# Fitting a minibinder to a bacterial cupin

The target was a bacterial protein with a cupin type-2 domain, a fold built around a small β-barrel. The binding site spread across several of its strands, the neighboring loops and the N-terminus, offering both backbone groups to pair with and hydrophobic side chains to cover.

Target sequence: MSILSIESSFIQIRDYIEYPSLGILSKVLLKDCNCQYTLFCLAEGTKISEHTANRNAIINVLEGEGLLILEEKKITLIQGIFAVIPSNAPHSLHAHTNLSFLLTLSANS

The starting minibinder, 92 residues long: GDKELEEIFKSPEKAAKFLAEMAKKYKSFSKKRAKIILEAAKEGDVEVEPDSNYLAINYVADGMEEQMILAPGVIPANAINYGLAKIIAKRR

Predicted complex (target, then binder):
Amino acid sequence: MSILSIESSFIQIRDYIEYPSLGILSKVLLKDCNCQYTLFCLAEGTKISEHTANRNAIINVLEGEGLLILEEKKITLIQGIFAVIPSNAPHSLHAHTNLSFLLTLSANS
Amino acid sequence: GDKELEEIFKSPEKAAKFLAEMAKKYKSFSKKRAKIILEAAKEGDVEVEPDSNYLAINYVADGMEEQMILAPGVIPANAINYGLAKIIAKRR
């Protein structure tokens, strides 16, 4: 279940940003059969190991600074960055500060 | 392992003790966050994924599916449950 539905059309996403002192807190904002929209809040210093996913992913940075390594390209994450991670593309992520972003996962077709 | 943790979260008292111990160990648990997870546990809306390098807690709070990942080092991708809603929804 998610907090957005056909009967509820909006939220102020900043009201849901909450940083743990260590690690990750994530919140599913909207999910349907084709897409999932998840708010990720990473504590400063958090690193996610290199991996691939079987769905296309979009990162929209809301707050903070970090580094996304996507297929060996270094993408500096700052507020306003819109980054696309194609399915099966190796990527890793490092939060340099408390870092929040919206992650959109979508079906490959 | 995982079945023992599932039993802990069926008892609010045992769940409170476990979360208090985790708050001491990981500092990422606040009293507020522990209370939220305890309320979810009373409704059967908690799933715990322990590992030697991290602890992932999946739960529902205020109509949202949430995940806390506690790790001292690099978080492996398999700790991040991109399909969180499926797992918790199936438990209802």

Every effect on binding described here was assessed from computed models of the complex, so neither the structures nor the outcomes were measured. A script chose the mutations, and each candidate was built on the running best and compared with it. Target residues are labeled as such, and all others belong to the binder.

## The binder's third strand and its flanking loops

The first candidate, bearing M64V, Q67H and I75P, was predicted to underperform the starting design. Met64, on the third strand, had rested against target Ile3, Tyr16 and Lys27, whereas the shorter valine only grazed target Val28. His67 kept the strand's backbone hydrogen bond to target Ser26 and added a side-chain bond.

In the following loop, Ile75 had touched target Ile24 and paired its backbone with target Lys47 and Ser49. Proline lost all of this, plausibly in part because it has no amide hydrogen to donate. The starting design remained the running best.

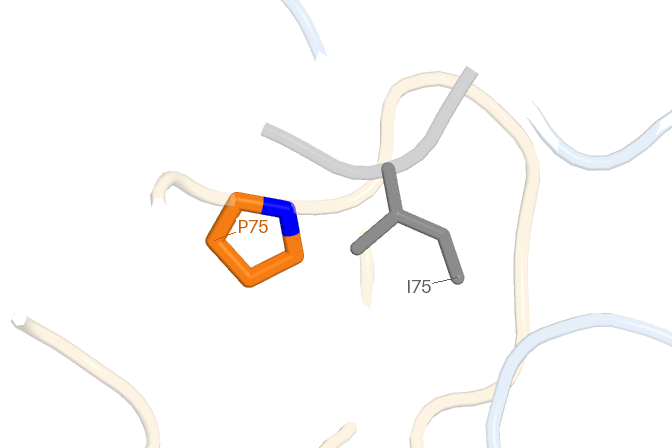
I75P, with the old binder laid onto the new pose, the old side chain gray and the new one orange; target residues, blue in other close-ups, are too distant to be drawn. Throughout, dashed lines are the polar contacts of just the one model drawn; the text goes by what most predictions agree on, which may be fewer bonds.

Together, D62V and M68D were a large predicted loss for binding. The loop residue Asp62 had only brushed target Ile3, while Met68 on the third strand had lain against target Leu25. This candidate could not be placed reliably on the target, so its contacts were unknown. A charged aspartate beside a leucine could be costly, although its effect could not be separated from that of D62V.

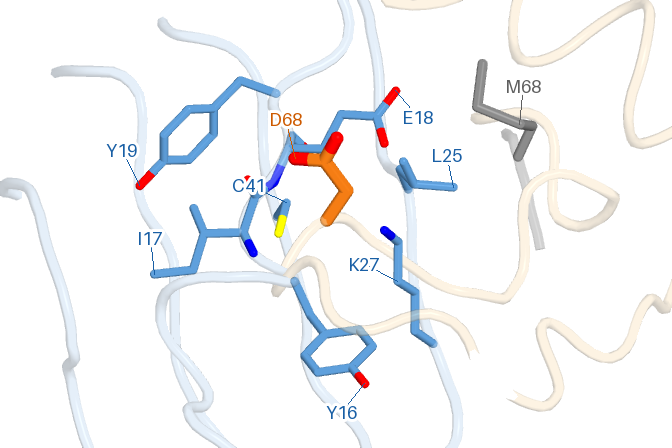
M68D, with the candidate laid onto the earlier design's pose, near target Tyr16, Glu18, Leu25 and Lys27.

Within the binding region, M64R, I69V and Y82F were predicted to strongly disfavor binding. Again, no trustworthy arrangement of the complex emerged. Arginine brought a charge to the position facing target Ile3, Tyr16 and the positive Lys27. Valine shortened the strand residue beside target Ile24, and phenylalanine removed the hydroxyl through which the loop residue Tyr82 had bonded to target His51. Charge repulsion was one possible cause, but the combination left the question open.

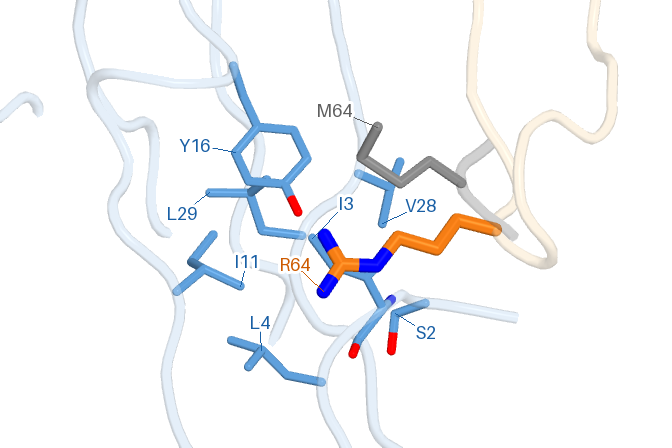
M64R, with the candidate laid onto the earlier design's pose, near target Ile3, Tyr16 and Val28.

## Around the target's N-terminus and Ser21 loop

When S28M and V60I were applied, contact with the target was expected to strengthen. In its loop, Met28 stayed against target Leu22, though the backbone hydrogen bond from Ser28 to target Ser21 disappeared. On the second strand, Val60 had made no consistent contact, while the slightly longer isoleucine reached target Met1. Both mutations put more nonpolar surface beside nonpolar partners, which may explain the gain. The pair was carried forward as the new running best.

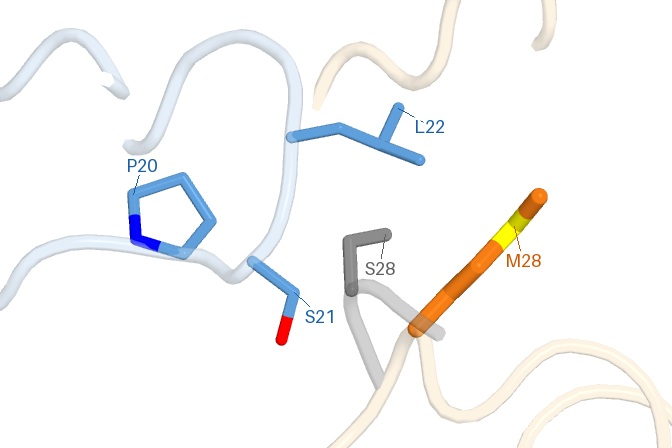
S28M beside target Pro20, Ser21 and Leu22.

The candidate bearing K27T, E65Y and V74Y fell short of the running best in the predictions. At the loop positions, Thr27 kept the backbone bond to target Ser21, and Tyr74 lay against target Lys47 and Ser49 as valine had. On the third strand, Tyr65 still paired with target Val28 but gave up the glutamate's salt bridge to target Lys31 and its contact with target Met1. The added aromatic rings found no new partners in return.

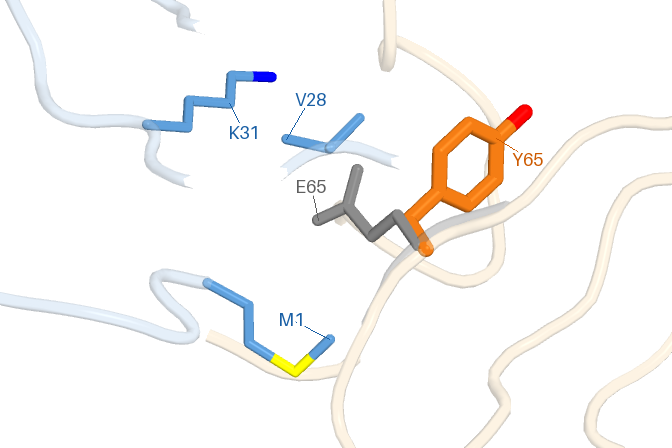
E65Y beside target Met1, Val28 and Lys31.

The pair I60E and P76S was a computed loss for binding. Glu60 no longer held on to target Met1, while Ser76 skimmed target Ser49 from its loop much as proline had. Elsewhere, Tyr82 gained a hydrogen bond to target His51, and Leu84 met target Cys35 and Gln36. These additions apparently could not offset the lost hydrophobic contact, the loss of proline's rigidity, or both.

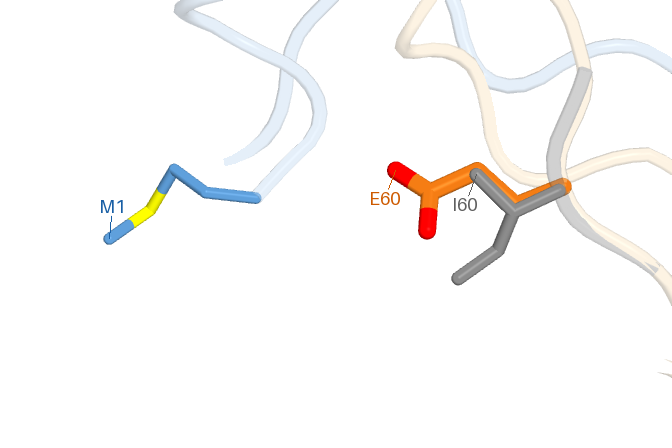
I60E beside target Met1.

## The binder's Ile75 loop and Met64 patch

At the interface, Q67L and I75Y were predicted to disfavor binding. Leu67 preserved the strand's backbone bond to target Ser26. Tyr75 kept the pairing with target Lys47 and Ser49, but traded contact with target Ile24 for target Gly23 and Thr46, adding hydrogen bonds as it did so. Meanwhile, Ile60 left target Met1, Ile80 left target Phe40, and Tyr82 lost its bond to target Gln36. The larger ring may have fitted locally at the expense of the wider interface.

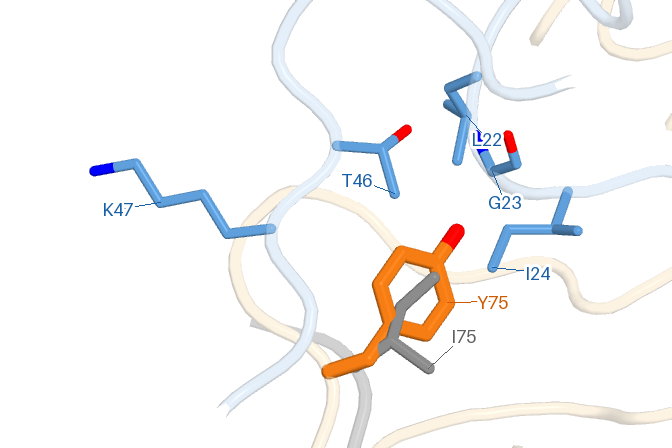
I75Y among target Gly23, Ile24, Thr46 and Lys47.

With I60D, M64V and P76I applied, binding was expected to weaken sharply. Asp60 lost touch with target Met1, and Val64 retained target Ile3 but not target Tyr16 or Lys27. Ile76 made no lasting contact, and its neighbors loosened too: Val74 came away from target Lys47 and Ser49, and Ile75 from target Ile24. Disturbing separate parts of the interface at once probably accounted for the size of the drop.

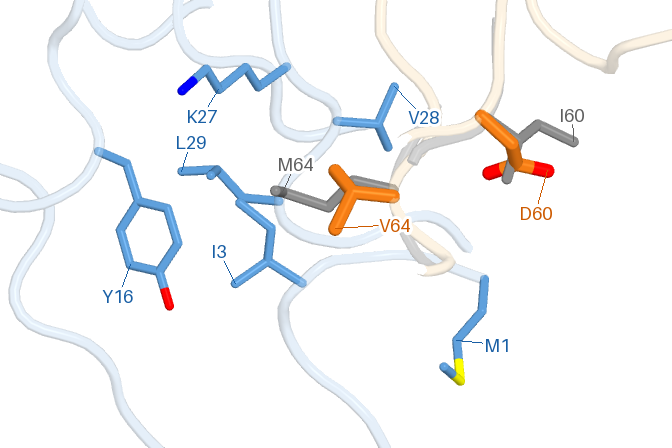
M64V and I60D with target Met1, Ile3, Tyr16 and Lys27.

The binder carrying M64I and I75D was predicted to do worse than the running best. Ile64 reached only target Ile3, suggesting that a branched hydrophobic residue could not stand in for methionine's long, flexible chain. Asp75 lost both the contact with target Ile24 and the backbone pairing with target Lys47 and Ser49. The whole binder shifted, and Ile60 and Val74 lost their contacts as well.

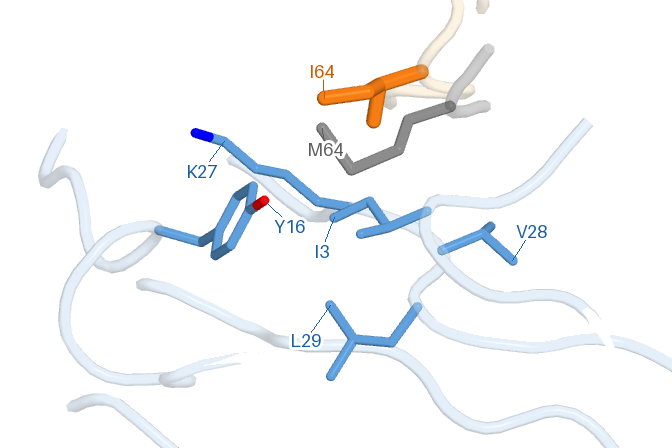
M64I with target Ile3, Tyr16, Lys27 and Val28.

## The target's Phe40 surface and Lys27 strand

The combination of E65H, I69V and Y82W was a predicted gain for binding. Tyr82 had lain against target Phe40, Leu103 and Leu105. The broader tryptophan gave up target Leu105 but added target Ile48 and His51, and the backbone bond to target Gln36 survived. His65 and Val69 kept their backbone pairing with target Val28 and Ile24 respectively, although the salt bridge to target Lys31 was lost, along with contacts to target Met1.

Ile80 now covered target Ile24, which the side chain of Val69 no longer reached. Better filling of a largely hydrophobic surface by tryptophan was an appealing explanation, but no candidate isolated it. All three mutations entered the running best.

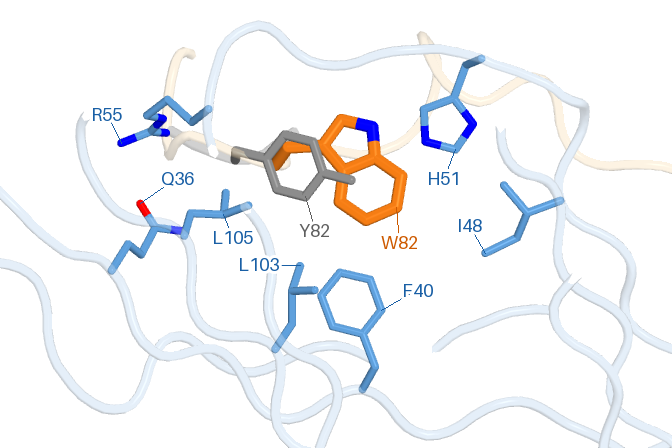
Y82W among target Phe40, Ile48, His51, Leu103 and Leu105.

Within the binding region, M28L, E66K and I80T heavily disfavored binding in the models. Leu28 lost target Leu22 and only brushed target Ser21. Lys66, on the third strand, placed a positive charge beside target Lys27. In the loop, the small, polar Thr80 abandoned the cluster of target Ile24, Phe40 and Ile48, and nearby Trp82 lost its links to target Gln36 and His51. Each mutation had a plausible cost, and the costs may have added up.

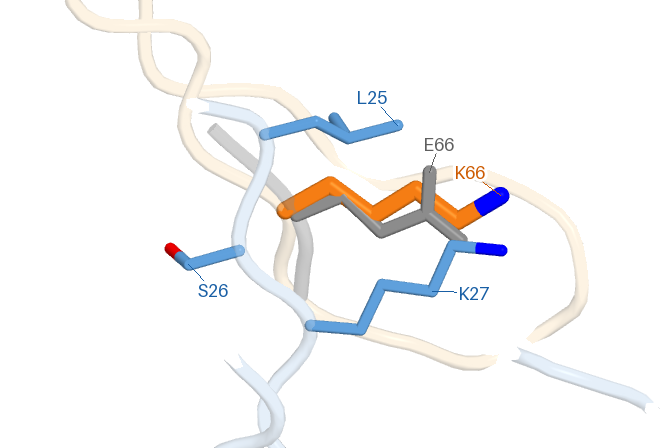
E66K beside target Leu25, Ser26 and Lys27.

When E66Q and V69I were applied, binding was expected to stay about the same. Gln66 leaned on target Lys27 as glutamate had, suggesting that a negative charge was not essential there. Ile69 kept the backbone bond to target Ile24, and Met68 picked up target Pro20. With no clear advantage on offer, the running best was retained.

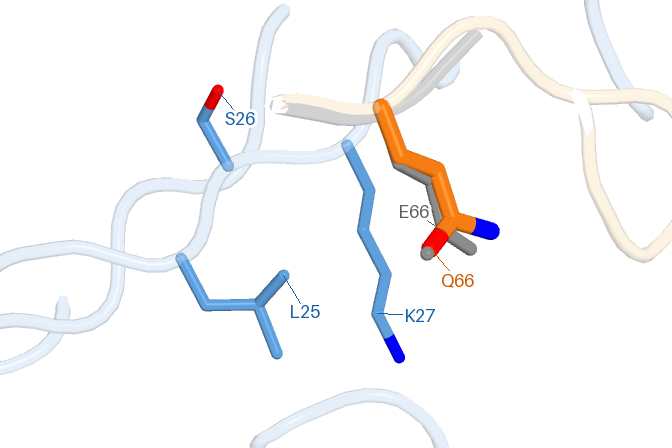
E66Q beside target Leu25, Ser26 and Lys27.

The candidate bearing M64V and V69I was predicted to underperform the running best. Val64 touched target Ser2 and Ile3 in place of target Tyr16 and Lys27, while Ile69 again kept its backbone bond. Since V69I had just been tolerated in another pairing, the loss of methionine's reach was the likelier cause.

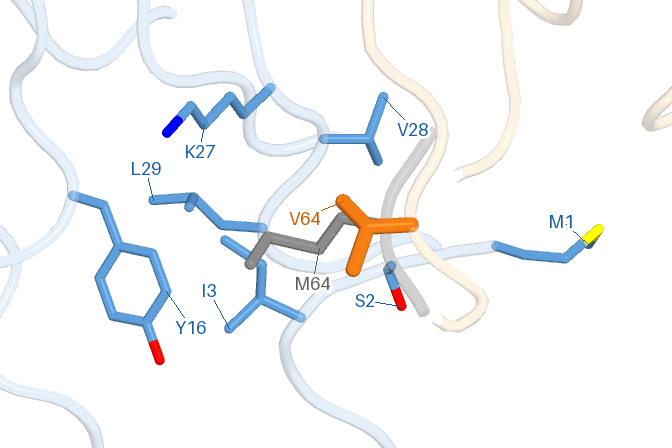
M64V with target Ser2, Ile3, Tyr16 and Lys27.

Together, H65E, E66Q and V74L were a computed gain for binding. Returning to Glu65 restored the salt bridge to target Lys31. Gln66 stayed against target Lys27, and the longer Leu74 against target Lys47 and Ser49. New backbone pairing joined Gly73 to target Lys47 and replaced the earlier bond between Met28 and target Ser21. Leu84 also reached target Cys35, though Trp82 lost its bond to target Gln36. The charge pair and the extended backbone pairing may both have helped, and this candidate became the running best.

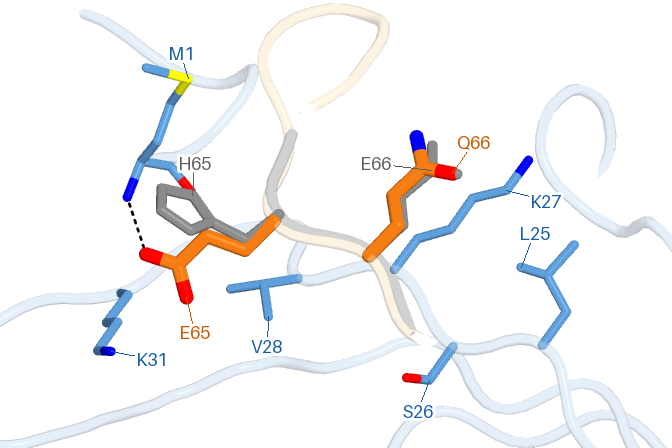
H65E and E66Q with target Lys27, Val28 and Lys31.

## The binder's C-terminal segment

In the binder's interface loops, A71L and K90H were predicted to disfavor binding. Ala71 had paired its backbone with target Gly23, whereas leucine only grazed target Leu22 and Gly23. Lys90 had lain along target Glu50 and paired with its backbone, and histidine did neither. Contacts elsewhere shifted in both directions. The result suggested that even a backbone bond can depend on the shape of the attached side chain.

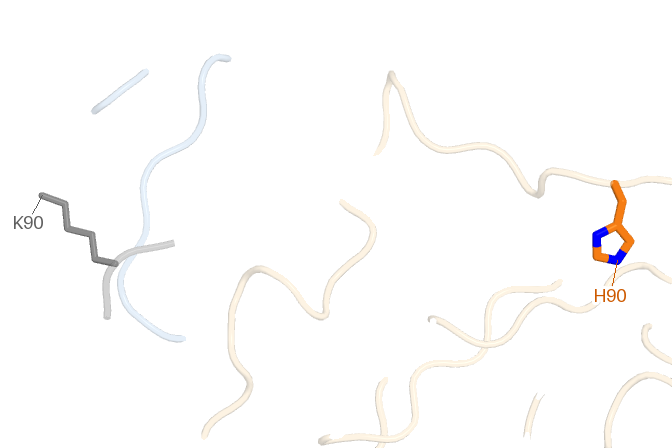
K90H, with the old binder laid onto the new pose and no target residue near enough to be drawn.

With M28T and I87N in place, contact with the target was expected to weaken. Thr28 still made a hydrogen bond to target Ser21 but lost target Leu22. On the fourth strand, Ile87 had covered target His51 and Ala53, while asparagine found no stable partner. Leu84 also let go of target Cys35, Gln36 and Arg55. Both mutations exchanged a hydrophobic side chain for a polar one, which probably cost useful packing.

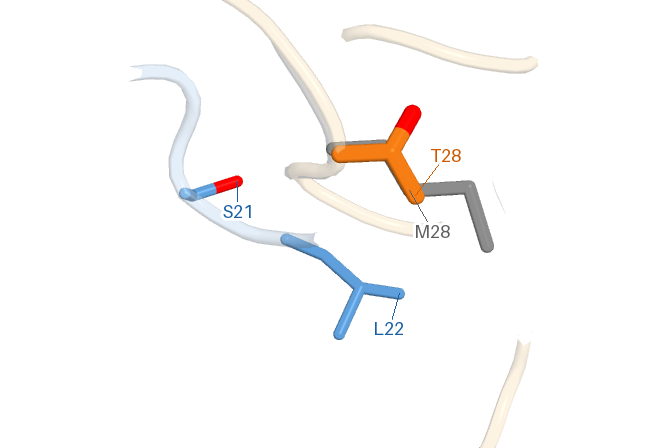
M28T beside target Ser21 and Leu22.

The binder bearing M68F, A85S and A89H trailed the running best in the predictions. Phe68 met target Pro20 instead of target Leu25. In the loop, Ser85 kept target Arg55 but lost alanine's contact with target Leu105. On the fourth strand, His89 lost even the light touch that alanine had made with target Ser49, Glu50 and His51. The bond from Gly73 to target Lys47 also disappeared, so several small disruptions may have shared the blame.

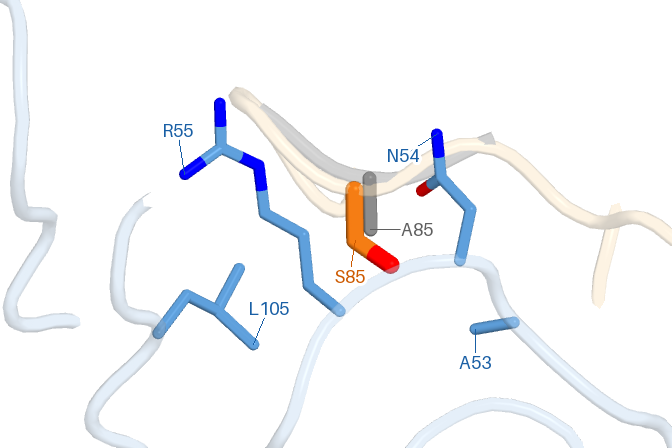
A85S among target Ala53, Asn54, Arg55 and Leu105.

## The interface as a whole

The overall best was the candidate that introduced H65E, E66Q and V74L. It differed from the start by S28M, V60I, E66Q, I69V, V74L and Y82W, with position 65 back at glutamate. It was predicted to bind far better than the starting design, and its interface was modelled with confidence.

Final sequence: GDKELEEIFKSPEKAAKFLAEMAKKYKMFSKKRAKIILEAAKEGDVEVEPDSNYLAINYIADGMEQQMVLAPGLIPANAINWGLAKIIAKRR

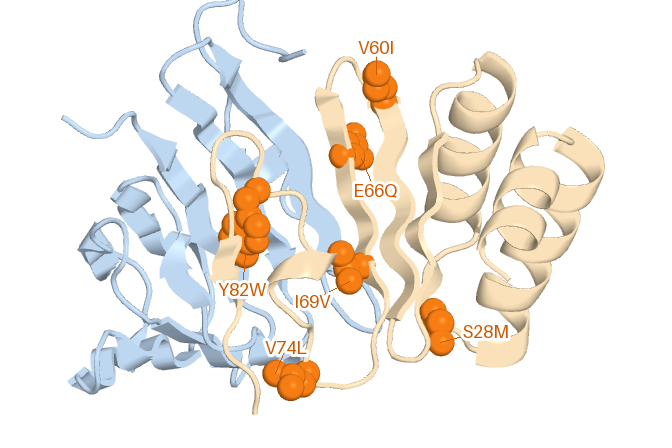
The whole final complex, with the target pale blue, the binder pale orange and the side chains that differ from the start shown as orange spheres.

For this target, the predictions favored extensive backbone pairing. Binder positions 65, 67 and 69 followed target Val28, Ser26 and Ile24, positions 73 and 75 held target Lys47 and Ser49, and positions 86, 88 and 90 ran along target Asn54, Thr52 and Glu50.

Around that framework, they favored hydrophobic side chains of the appropriate shape: flexible methionines at binder positions 28, 64 and 68, isoleucines at 60, 75, 80 and 87, leucine at 74, tryptophan at 82, and small alanines at 71 and 85. Glu65 suited target Lys31, position 66 accepted glutamate or glutamine, and position 69 accepted valine or isoleucine. Because the mutations came in groups, each of these preferences is an inference.

The predictions argued against branched replacements for Met64, acidic residues at binder positions 60, 68 and 75, proline or tyrosine at 75, polar residues at 80 and 87, and positive charge at 64 or 66, next to target Lys27.